The target was Ribonuclease P protein component 2.

Target sequence: MRQVSSMEDKPKTLPASLRAKRRYIIFEVVSEKPIDYIELVGAIWRSFLDFLGELKTSELNFWLIKNLYDPKTQRGIIRCSPDQVEYVRAALSLIDQIGETRALIKVNSVTGTIKSAKKKYLGFTDLTDFEK

Starting nanobody sequence: EVQLVESGGGVVQPGGSLRLSCAASGFTIRFDPLYWYRQAAGIERELIASIYIPDRIYYVKSVKGRFTISRDNSENTMYLQMNSLRAEDTGLYYCATRDVMGTDDRGGRHWGQGTLVTVSS

Predicted structure:
């Protein structure tokens, strides 16, 4: 018998695919030496494991978008669930070293669509292009 | 398409060993966490082992010291070496990964079909 969450039965319920929201976190890695994708993603997973533990980390809906990480500018976009944005921001803020390299991760903005995220990501670089 | 195919299950006596394989296609395992789950009859799937980038590994207490998770990035394959098997290790063993395409918002996980391990005398 399914009677667990009657409060969830009151509102009009959209299909799960229509209720699903995503957040995009635009960030930059500031570091003494260049940081590549594998080093960065490893450091972020390690930060999650250290502050959330193994079981909670296994439940995260987190994705560092590989083809949008530019190792020259060290800018990128992370995708996650809306309720996990604060976990991601916390994990990023706890990083002060990646491997042997001192580093910090600066969050530029958080958006609700990939289109908006790419626009802000390009805006990070557009000033230099504008002066051509 | 993302696929995970488990193999290596079979029938073994208590105290025996098996090596499970999880062959991945449609993505490169180097960049994503990988997981082993098992499901005994009448019980929900349970996480038993995980491997994270670069090589941070977790085991649940019931298998720690007996099972070893590993991966071979050149073969795009994850393994589970199971030693000192017990009757309670009997079940379906699944490998899993997170949604590497970023399209699934229902937990973000791709599953294999499972491989059966039976530990009996």
């Amino acid at each position: 018998m399914r009677q667990v969450s009657s409060m969830e039965d009151k509102p009009k319920t959209l299909p799960a695919s229509l209720r699903a929201k995503r957040r995009y976190i635009i960030f930059e890695v500031v570091s003494e030496k260049p940081i590549d994708y594998i080093e960065l993603v490893g450091a972020i997973w390690r930060s999650f494991l250290d502050f959330l533990g193994e079981l909670k980390t296994s439940e995260l809906n987190f994705w560092l978008i590989k083809n949008l990480y530019d190792p020259k500018t060290q800018r990128g976009i992370i995708r996650c669930s809306p309720d996990q944005v604060e976990y991601v921001r916390a994990a990023l803020s706890l990083i002060d070293q990646i491997g042997e390299t001192r580093a910090l991760i600066k969050v530029n903005s958080v958006t609700g669509t990939i289109k908006s995220a790419k626009k802000k990501y390009l805006g990070f670089t557009d000033l230099t292009d504008f002066e051509k | 398409e993302v696929q995970l195919v488990e193999s290596g299950g079979g029938v073994v006596q208590p105290g025996g060993s098996l090596r499970l394989s999880c062959a991945a296609s449609g993505f490169t395992i180097r960049f994503d966490p990988l997981y082993w789950y098992r499901q005994a009859a009448g019980i929900e799937r349970e996480l038993i082992a995980s491997i994270y980038i670069p090589d941070r590994i977790y085991y649940v207490k019931s298998v720690k010291g007996r099972f070893t998770i590993s991966r071979d990035n050149s073969e795009n394959t994850m393994y589970l070496q199971m030693n000192s098997l017990r009757a309670e290790d009997t079940g379906l063993y699944y490998c899993a990964t997170r949604d590497v395409m970023g399209t699934d918002d229902r937990g973000g996980r791709h599953w294999g079909q499972g491989t059966l391990v039976t530990v009996s005398s």

All structures and binding outcomes described here were computed, not measured.

## Candidate 1: F31Y and D99L

In the starting binder, Phe31 of CDR1 rested against target Tyr37, Ile38 and Lys66, while Asp99 of CDR3 had no stable partner. The predicted effect of F31Y with D99L was favorable, and this candidate became the current lead.

Tyr31 kept only target Ile38, and Leu99 grazed target Trp63. The binder shifted, bringing its Leu47 against target Leu55, its Asp105 into a salt bridge with target Arg22, and its Gly107 backbone into a hydrogen bond with target Arg79. Replacing a charge with a hydrocarbon beside tryptophan may have helped, though neither edit was tested alone.

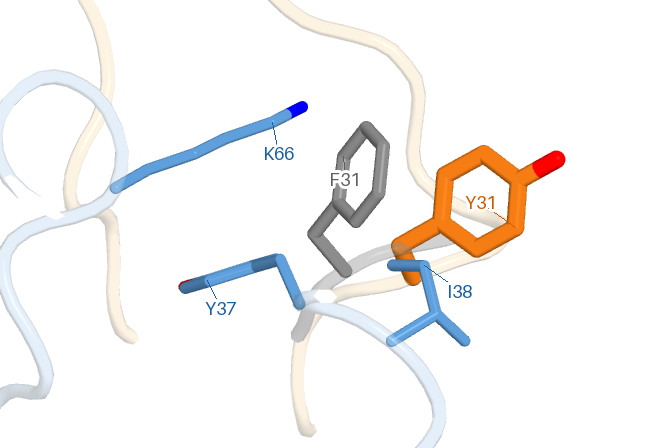
F31Y is shown with the old side chain in gray, the new one in orange, and target Tyr37, Ile38 and Lys66 in blue. These views use one predicted model apiece and draw its polar contacts as dashes; some don't hold up in repeat predictions, and the text doesn't count them.

## Candidate 2: V100A and R109F

In CDR3, Val100 lightly touched target Tyr37, Trp63 and Leu64, and Arg109 hydrogen-bonded to the backbone of target Ser58. Modelling V100A with R109F suggested better binding, so both were carried forward.

Ala100 settled against target Trp63, while Phe109 only brushed target Glu8, Ser58 and Trp63. Binder Arg98 gained a hydrogen bond to the backbone of target Phe62. The benefit may have come from the loop reseating as the binder moved.

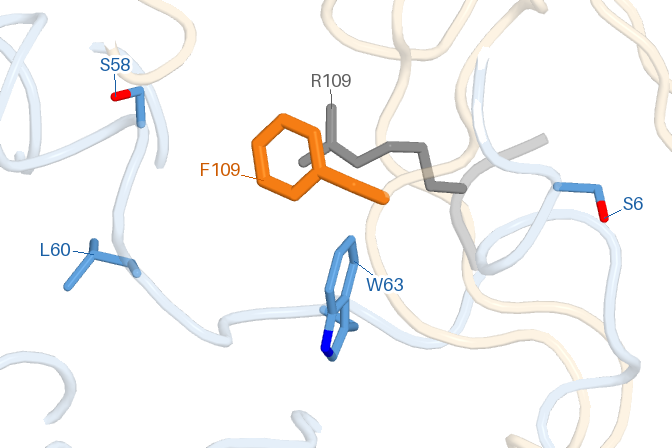
R109F is shown with target Ser6, Ser58, Leu60 and Trp63.

## Candidate 3: I53V and F109L

Ile53 of CDR2 lay against target Arg46, and binder Phe109 had only its glancing contacts. I53V with F109L yielded a binder predicted to grip about as firmly as the current lead, which was retained.

Val53 lost steady contact, and Leu109 just reached target Asn61. Binder Asp55 lost its salt bridge to target Arg46, while binder Arg98 gained contacts with target Glu59, Leu60 and Asn61. Losses in CDR2 plausibly offset gains in CDR3.

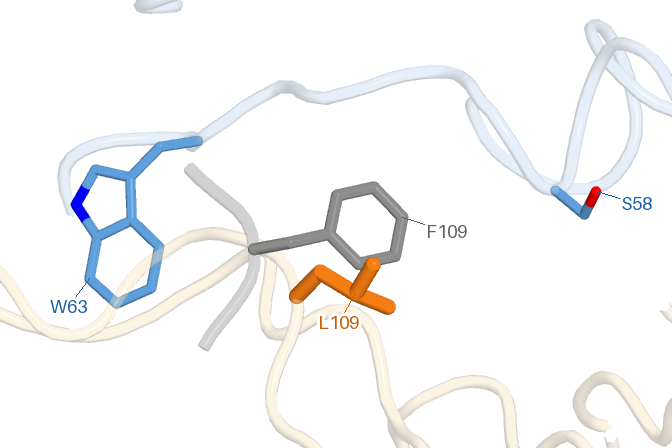
F109L is shown with target Ser58 and Trp63.

## Candidate 4: Y58H and D104Q

Tyr58 of CDR2 leaned on target Glu54, whereas Asp104 of CDR3 made no lasting contact. Swapping in Y58H and D104Q left a weaker predicted binder, and neither edit was kept.

His58 still met target Glu54, and Gln104 skimmed target Trp63. CDR3 gained backbone hydrogen bonds, but CDR2 lost its hold on target Arg46 and a hydrogen bond to target Ser58. That exchange may have been a poor one, although the contacts did not single out either edit.

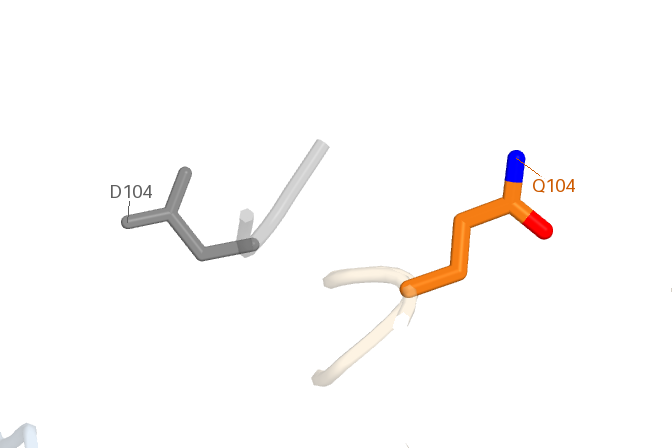
D104Q is shown with the old binder laid onto the new pose and no target residue close enough to draw.

## Candidate 5: G108P and F109R

Binder Gly108 sat at the fringe of target Trp63 and Arg79, next to the loosely engaged Phe109. G108P with F109R was expected to weaken binding greatly, and the current lead stood.

No reliable bound arrangement emerged, so new contacts could not be read. Glycine permits backbone angles that proline forbids, making a distorted CDR3 one possible cause. Arginine had already been accommodated at 109 in the starting binder.

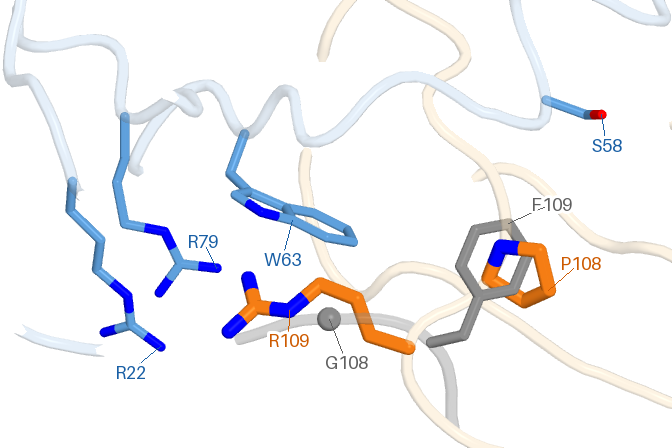
G108P and F109R are laid onto the earlier design's pose, with target Arg22, Ser58, Trp63 and Arg79.

## Candidate 6: R98P and F109R

Arg98 of CDR3 lay against target Trp45 and Trp63 and hydrogen-bonded to the target backbone at Thr57, Ser58, Leu60 and Phe62. Binder Phe109 remained peripheral. The computed effect of R98P with F109R was favorable, making this the current lead.

Pro98 kept the contact with target Trp45, and Arg109 took over the bonds to target Ser58 and Leu60. Binder Ala100 moved against target Trp45 and Phe62, although CDR2 let go of target Arg46. Proline may have stiffened the loop while another arginine satisfied the target's backbone. Since candidate 5 shared F109R, G108P became the likelier cause of that loss.

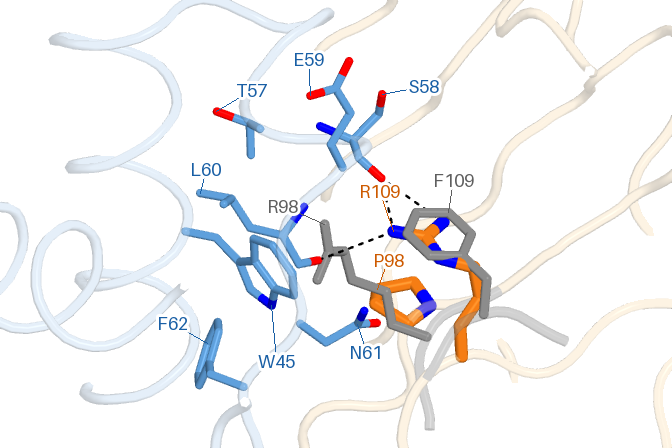
R98P and F109R are shown with target Trp45 and the stretch from Thr57 to Phe62.

## Candidate 7: Y58V and M101E

Binder Tyr58 contacted target Glu54, and Met101 of CDR3 covered target Tyr37 and Val41. The calculation for Y58V with M101E suggested poorer binding, so both were dropped.

Val58 touched target Leu49 and Glu54, but Glu101 left the hydrophobic patch and merely grazed target Arg22. Binder Arg56 lost its salt bridges to target Asp50 and Glu54 and approached the like-charged target Arg46. Both lost packing and poorer charge pairing probably contributed.

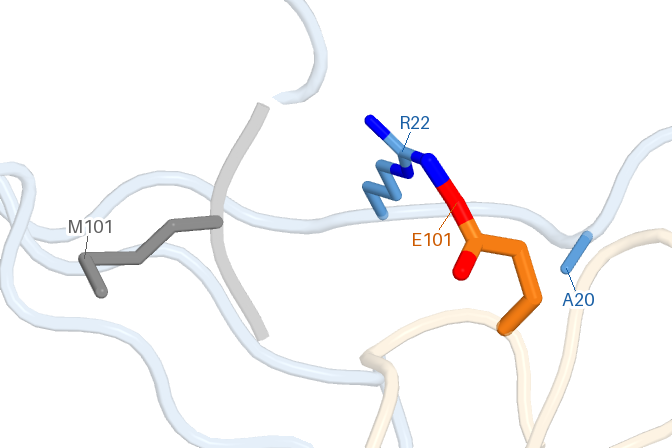
M101E is shown with target Ala20 and Arg22, the old binder laid onto the new pose.

## Candidate 8: M101Y and R109N

Binder Met101 rested on target Tyr37 and Val41, and binder Arg109 bonded to the backbone of target Ser58 and Leu60. M101Y with R109N yielded a binder predicted to hold far less firmly, and it was set aside.

The candidate could not be placed with confidence. A rigid tyrosine might not fit where flexible methionine did, and asparagine might fall short of arginine's partners, but both ideas remained conjecture.

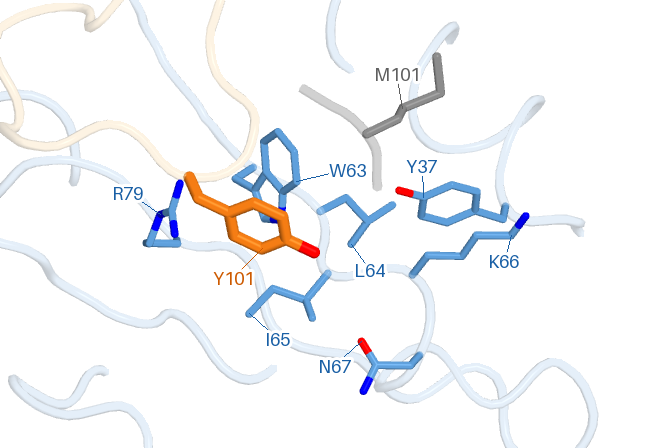
M101Y is laid onto the earlier design's pose, with target Tyr37, Trp63 through Asn67, and Arg79.

## Candidate 9: P33F and G102K

Pro33 of CDR1 sat against target Trp45, while the backbone of binder Gly102 hydrogen-bonded to target Tyr37 and Lys66. Introducing P33F and G102K left a much weaker binder in the prediction, so the current lead stayed.

There was no trustworthy pose to inspect. Both edits added considerable bulk where the binder came close to the target, so crowding was plausible. The new lysine might also have been repelled by target Lys66 and Arg79.

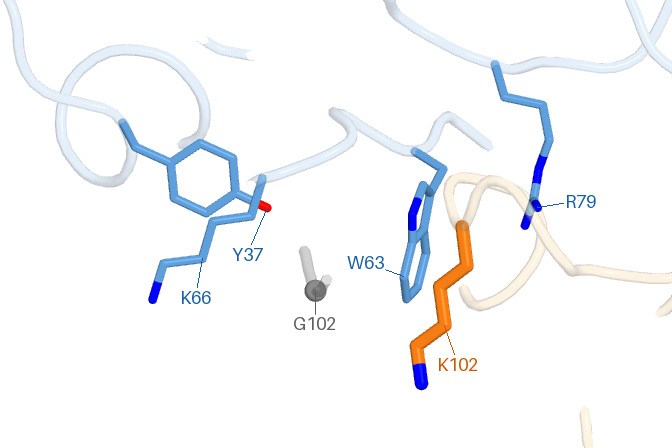
G102K is laid onto the earlier design's pose, with target Tyr37, Trp63, Lys66 and Arg79.

## Candidate 10: Y31R and Y58F

Binder Tyr31 touched target Ile38, and binder Tyr58 touched target Glu54. Y31R with Y58F was expected to weaken binding, and the pair was not adopted.

Both contacts survived. Phe58 added target Leu55, and CDR3 gained contacts with target Asn67 and Ile114, so the contacts did not explain the decline. Placing a charge against the hydrophobic target Ile38 was one possible cost, and losing the hydroxyl of binder Tyr58 another.

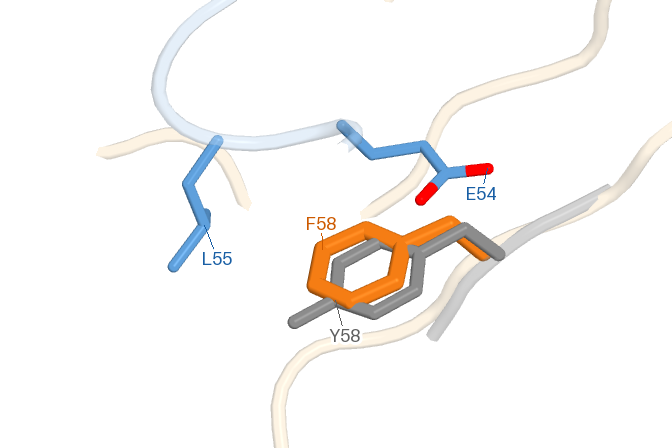
Y58F is shown with target Glu54 and Leu55.

## Candidate 11: Y52L and A100L

Tyr52 of CDR2 spanned target Trp45, Leu49 and Thr57. Binder Ala100 met target Trp45 and Phe62 and shared a backbone hydrogen bond with target Leu64. The predicted effect of Y52L with A100L was strongly unfavorable, and both were discarded.

Leu52 retained only target Trp45. Leu100 reached target Val41, Trp45 and Phe62, and its backbone bonded to target Tyr37, but binder Leu47 slipped off target Ser58. Losing the broad aromatic ring may have cost more than the larger residue at 100 could return.

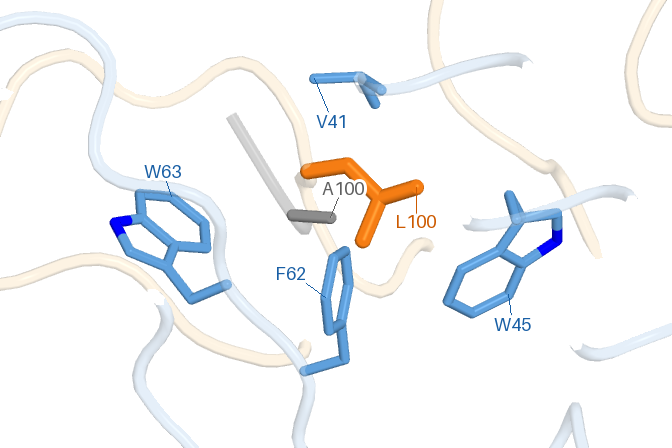
A100L is shown with target Val41, Trp45, Phe62 and Trp63.

## Candidate 12: Y31L and T103S

Binder Tyr31 lay on target Ile38, and Thr103 of CDR3 faintly contacted target Lys66 and Asn67. Modelling Y31L with T103S suggested essentially unchanged binding, so the current lead was kept.

Leu31 preserved the contact with target Ile38, and Ser103 stayed at the margin of target Trp63, Lys66 and Asn67. Position 31 apparently could use a nonpolar side chain without a ring, and the threonine methyl seemed dispensable.

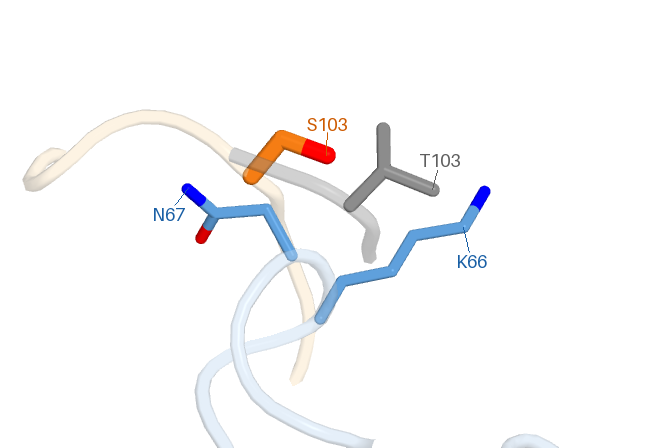
T103S is shown with target Lys66 and Asn67.

## Candidate 13: Y31F and A100V

Binder Tyr31 again started on target Ile38, and binder Ala100 on target Trp45 and Phe62, with its backbone bonded to target Leu64. Y31F with A100V yielded a binder predicted to grip more firmly, and it became the current lead.

Phe31 stayed on target Ile38. Val100 pressed against target Trp45, and its backbone replaced that of binder Gly102 in bonding to target Tyr37. Binder Asp32 gained a hydrogen bond to target Trp45, and binder Asp105 engaged target Arg22 and Tyr24. Both edits restored starting residues, whose value perhaps depended on the neighboring loop, now carrying Pro98 and Leu99.

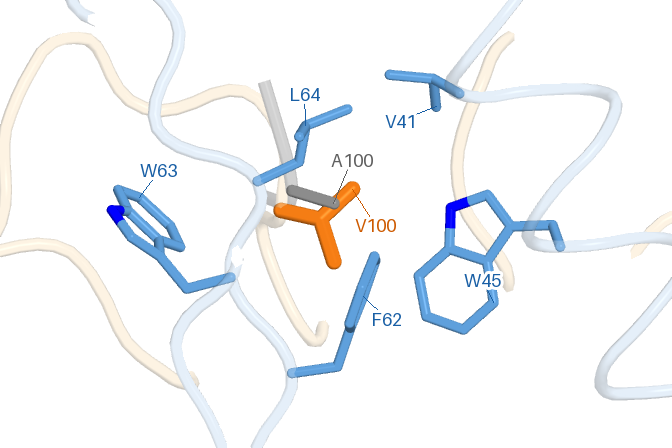
A100V is shown with target Val41, Trp45, Phe62, Trp63 and Leu64.

## Candidate 14: V100F and G107Y

Binder Val100 engaged target Tyr37 and Trp45, and the backbone of binder Gly107 hydrogen-bonded to target Arg79. Swapping in V100F and G107Y left a far weaker predicted binder, which was not pursued.

The nanobody adopted a different pose, with Phe100 scarcely reaching target Trp63 and Arg79, and Tyr107 lying on target Leu14. The added rings probably could not be accommodated where CDR3 had been seated.

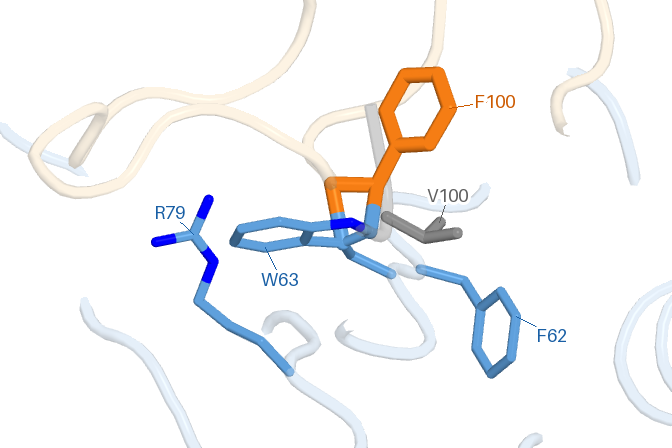
V100F is shown with target Phe62, Trp63 and Arg79, the old binder laid onto the new pose.

## Candidate 15: P33A and G102S

Binder Pro33 rested on target Trp45, and binder Gly102 now only brushed target Ile65 and Lys66. P33A with G102S was expected to weaken binding sharply, and the current lead remained.

Ala33 still met target Trp45, while Ser102 had no consistent partner. As the binder shifted, its Asp32, Arg56 and Asp105 lost hydrogen bonds to target Trp45, Leu49 and Tyr24, respectively. Proline's ring may have held CDR1 in a shape that supported the wider interface.

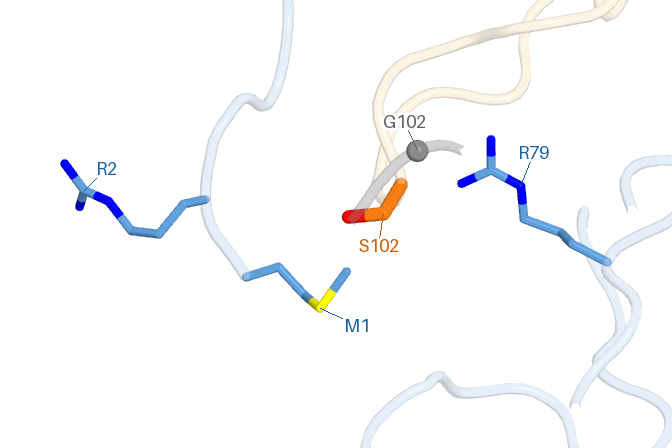
G102S is shown with target Met1, Arg2 and Arg79, the old binder laid onto the new pose.

## Candidate 16: Y35M and R109L

Tyr35 of CDR1 lay against target Ser58, and binder Arg109 bonded to the backbone of target Ser58 and Leu60. The computed effect of Y35M with R109L was highly unfavorable, so neither was kept.

No dependable complex was obtained. Leucine's side chain cannot donate hydrogen bonds and methionine lacks tyrosine's flat face, so together they may have released the target around Ser58. Leu109 had been tolerated in candidate 3, but binder Arg98 was then available to hold that region.

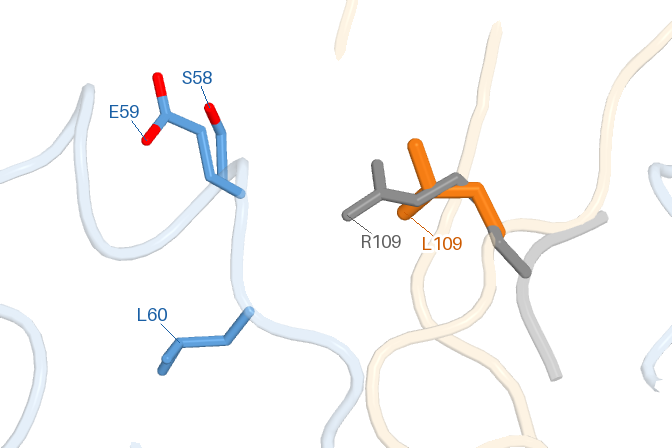
R109L is laid onto the earlier design's pose, with target Ser58, Glu59 and Leu60.

## Candidate 17: F31Y and G102S

Binder Phe31 contacted target Ile38, and binder Gly102 skirted target Ile65 and Lys66. The calculation for F31Y with G102S suggested roughly unchanged binding, leaving the current lead in place.

Tyr31 kept target Ile38, while Ser102 met target Trp63 and formed a backbone hydrogen bond with target Lys66. Serine's acceptability here pointed toward P33A as the main liability in candidate 15.

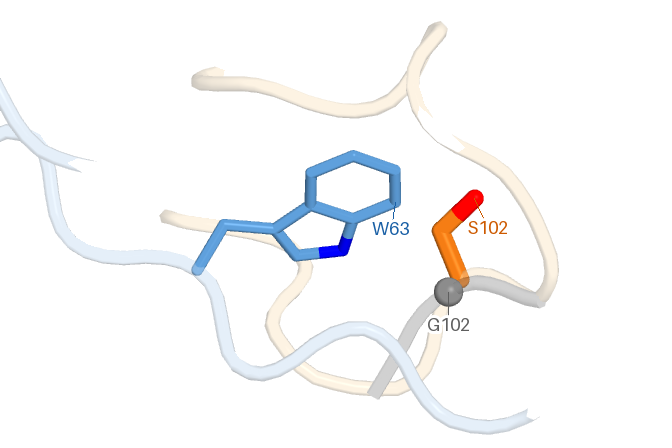
G102S is shown with target Trp63.

## Candidate 18: P98I and G102L

Binder Pro98 sat on target Trp45, and binder Gly102 had its slight contacts with target Ile65 and Lys66. P98I with G102L yielded a binder predicted to hold much less firmly, and it was rejected.

Ile98 still touched target Trp45, and the Leu102 backbone bonded to target Trp63. However, binder Asp105 lost its salt bridge to target Arg22, and binder Asp32 and Arg56 lost hydrogen bonds. Either a less constrained loop or added bulk at 102 could have disturbed these polar contacts.

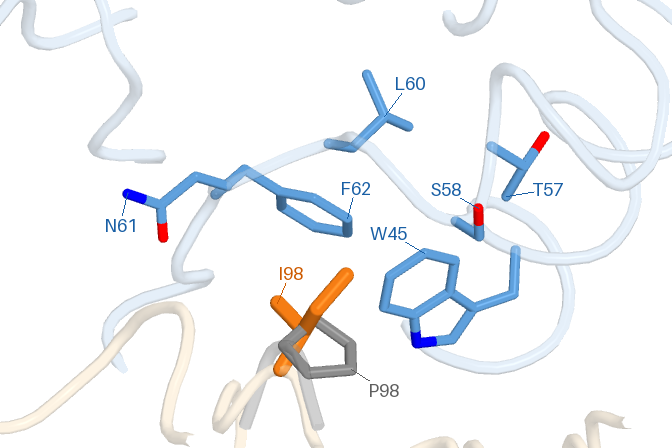
P98I is shown with target Trp45, Thr57, Ser58, Leu60, Asn61 and Phe62.

## The resulting design

Candidate 13 was the best overall, with far better predicted binding than the start and a moderately confident interface. After the reversions, it differed from the start only by R98P and D99L.

Final sequence: EVQLVESGGGVVQPGGSLRLSCAASGFTIRFDPLYWYRQAAGIERELIASIYIPDRIYYVKSVKGRFTISRDNSENTMYLQMNSLRAEDTGLYYCATPLVMGTDDRGGRHWGQGTLVTVSS

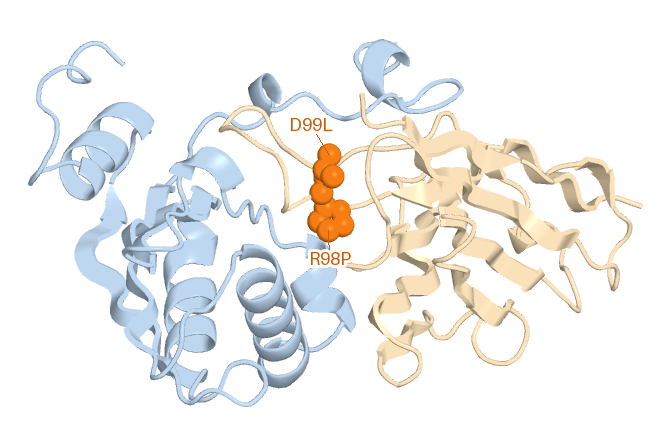
The whole final complex is shown with the target in pale blue, the binder in pale orange, and the side chains changed by R98P and D99L as orange spheres.

The predictions favored a binder that surrounded target Trp45 with compact nonpolar residues, Pro33, Pro98 and Val100, along with aromatic Tyr52 and a hydrogen bond from Asp32. Leucine at 99 suited target Trp63, while phenylalanine, tyrosine or leucine at 31 could cover target Ile38. Binder Tyr35, Leu47 and Tyr58 lined the target from Glu54 to Ser58.

Around that core, they favored matched polar groups: binder Arg56 facing target Asp50 and Glu54, binder Asp105 facing target Arg22 and Arg79, and an arginine, finally at 109, bonding to the backbone of target Ser58 and Leu60.

Because edits came in pairs, the cautions were less certain for any one position. The predictions argued against replacing binder Pro33, Pro98, Met101 or the tyrosines at 35, 52 and 58, against charges at 31 and 101, and against large side chains at 100, 102 and 107 or proline at 108.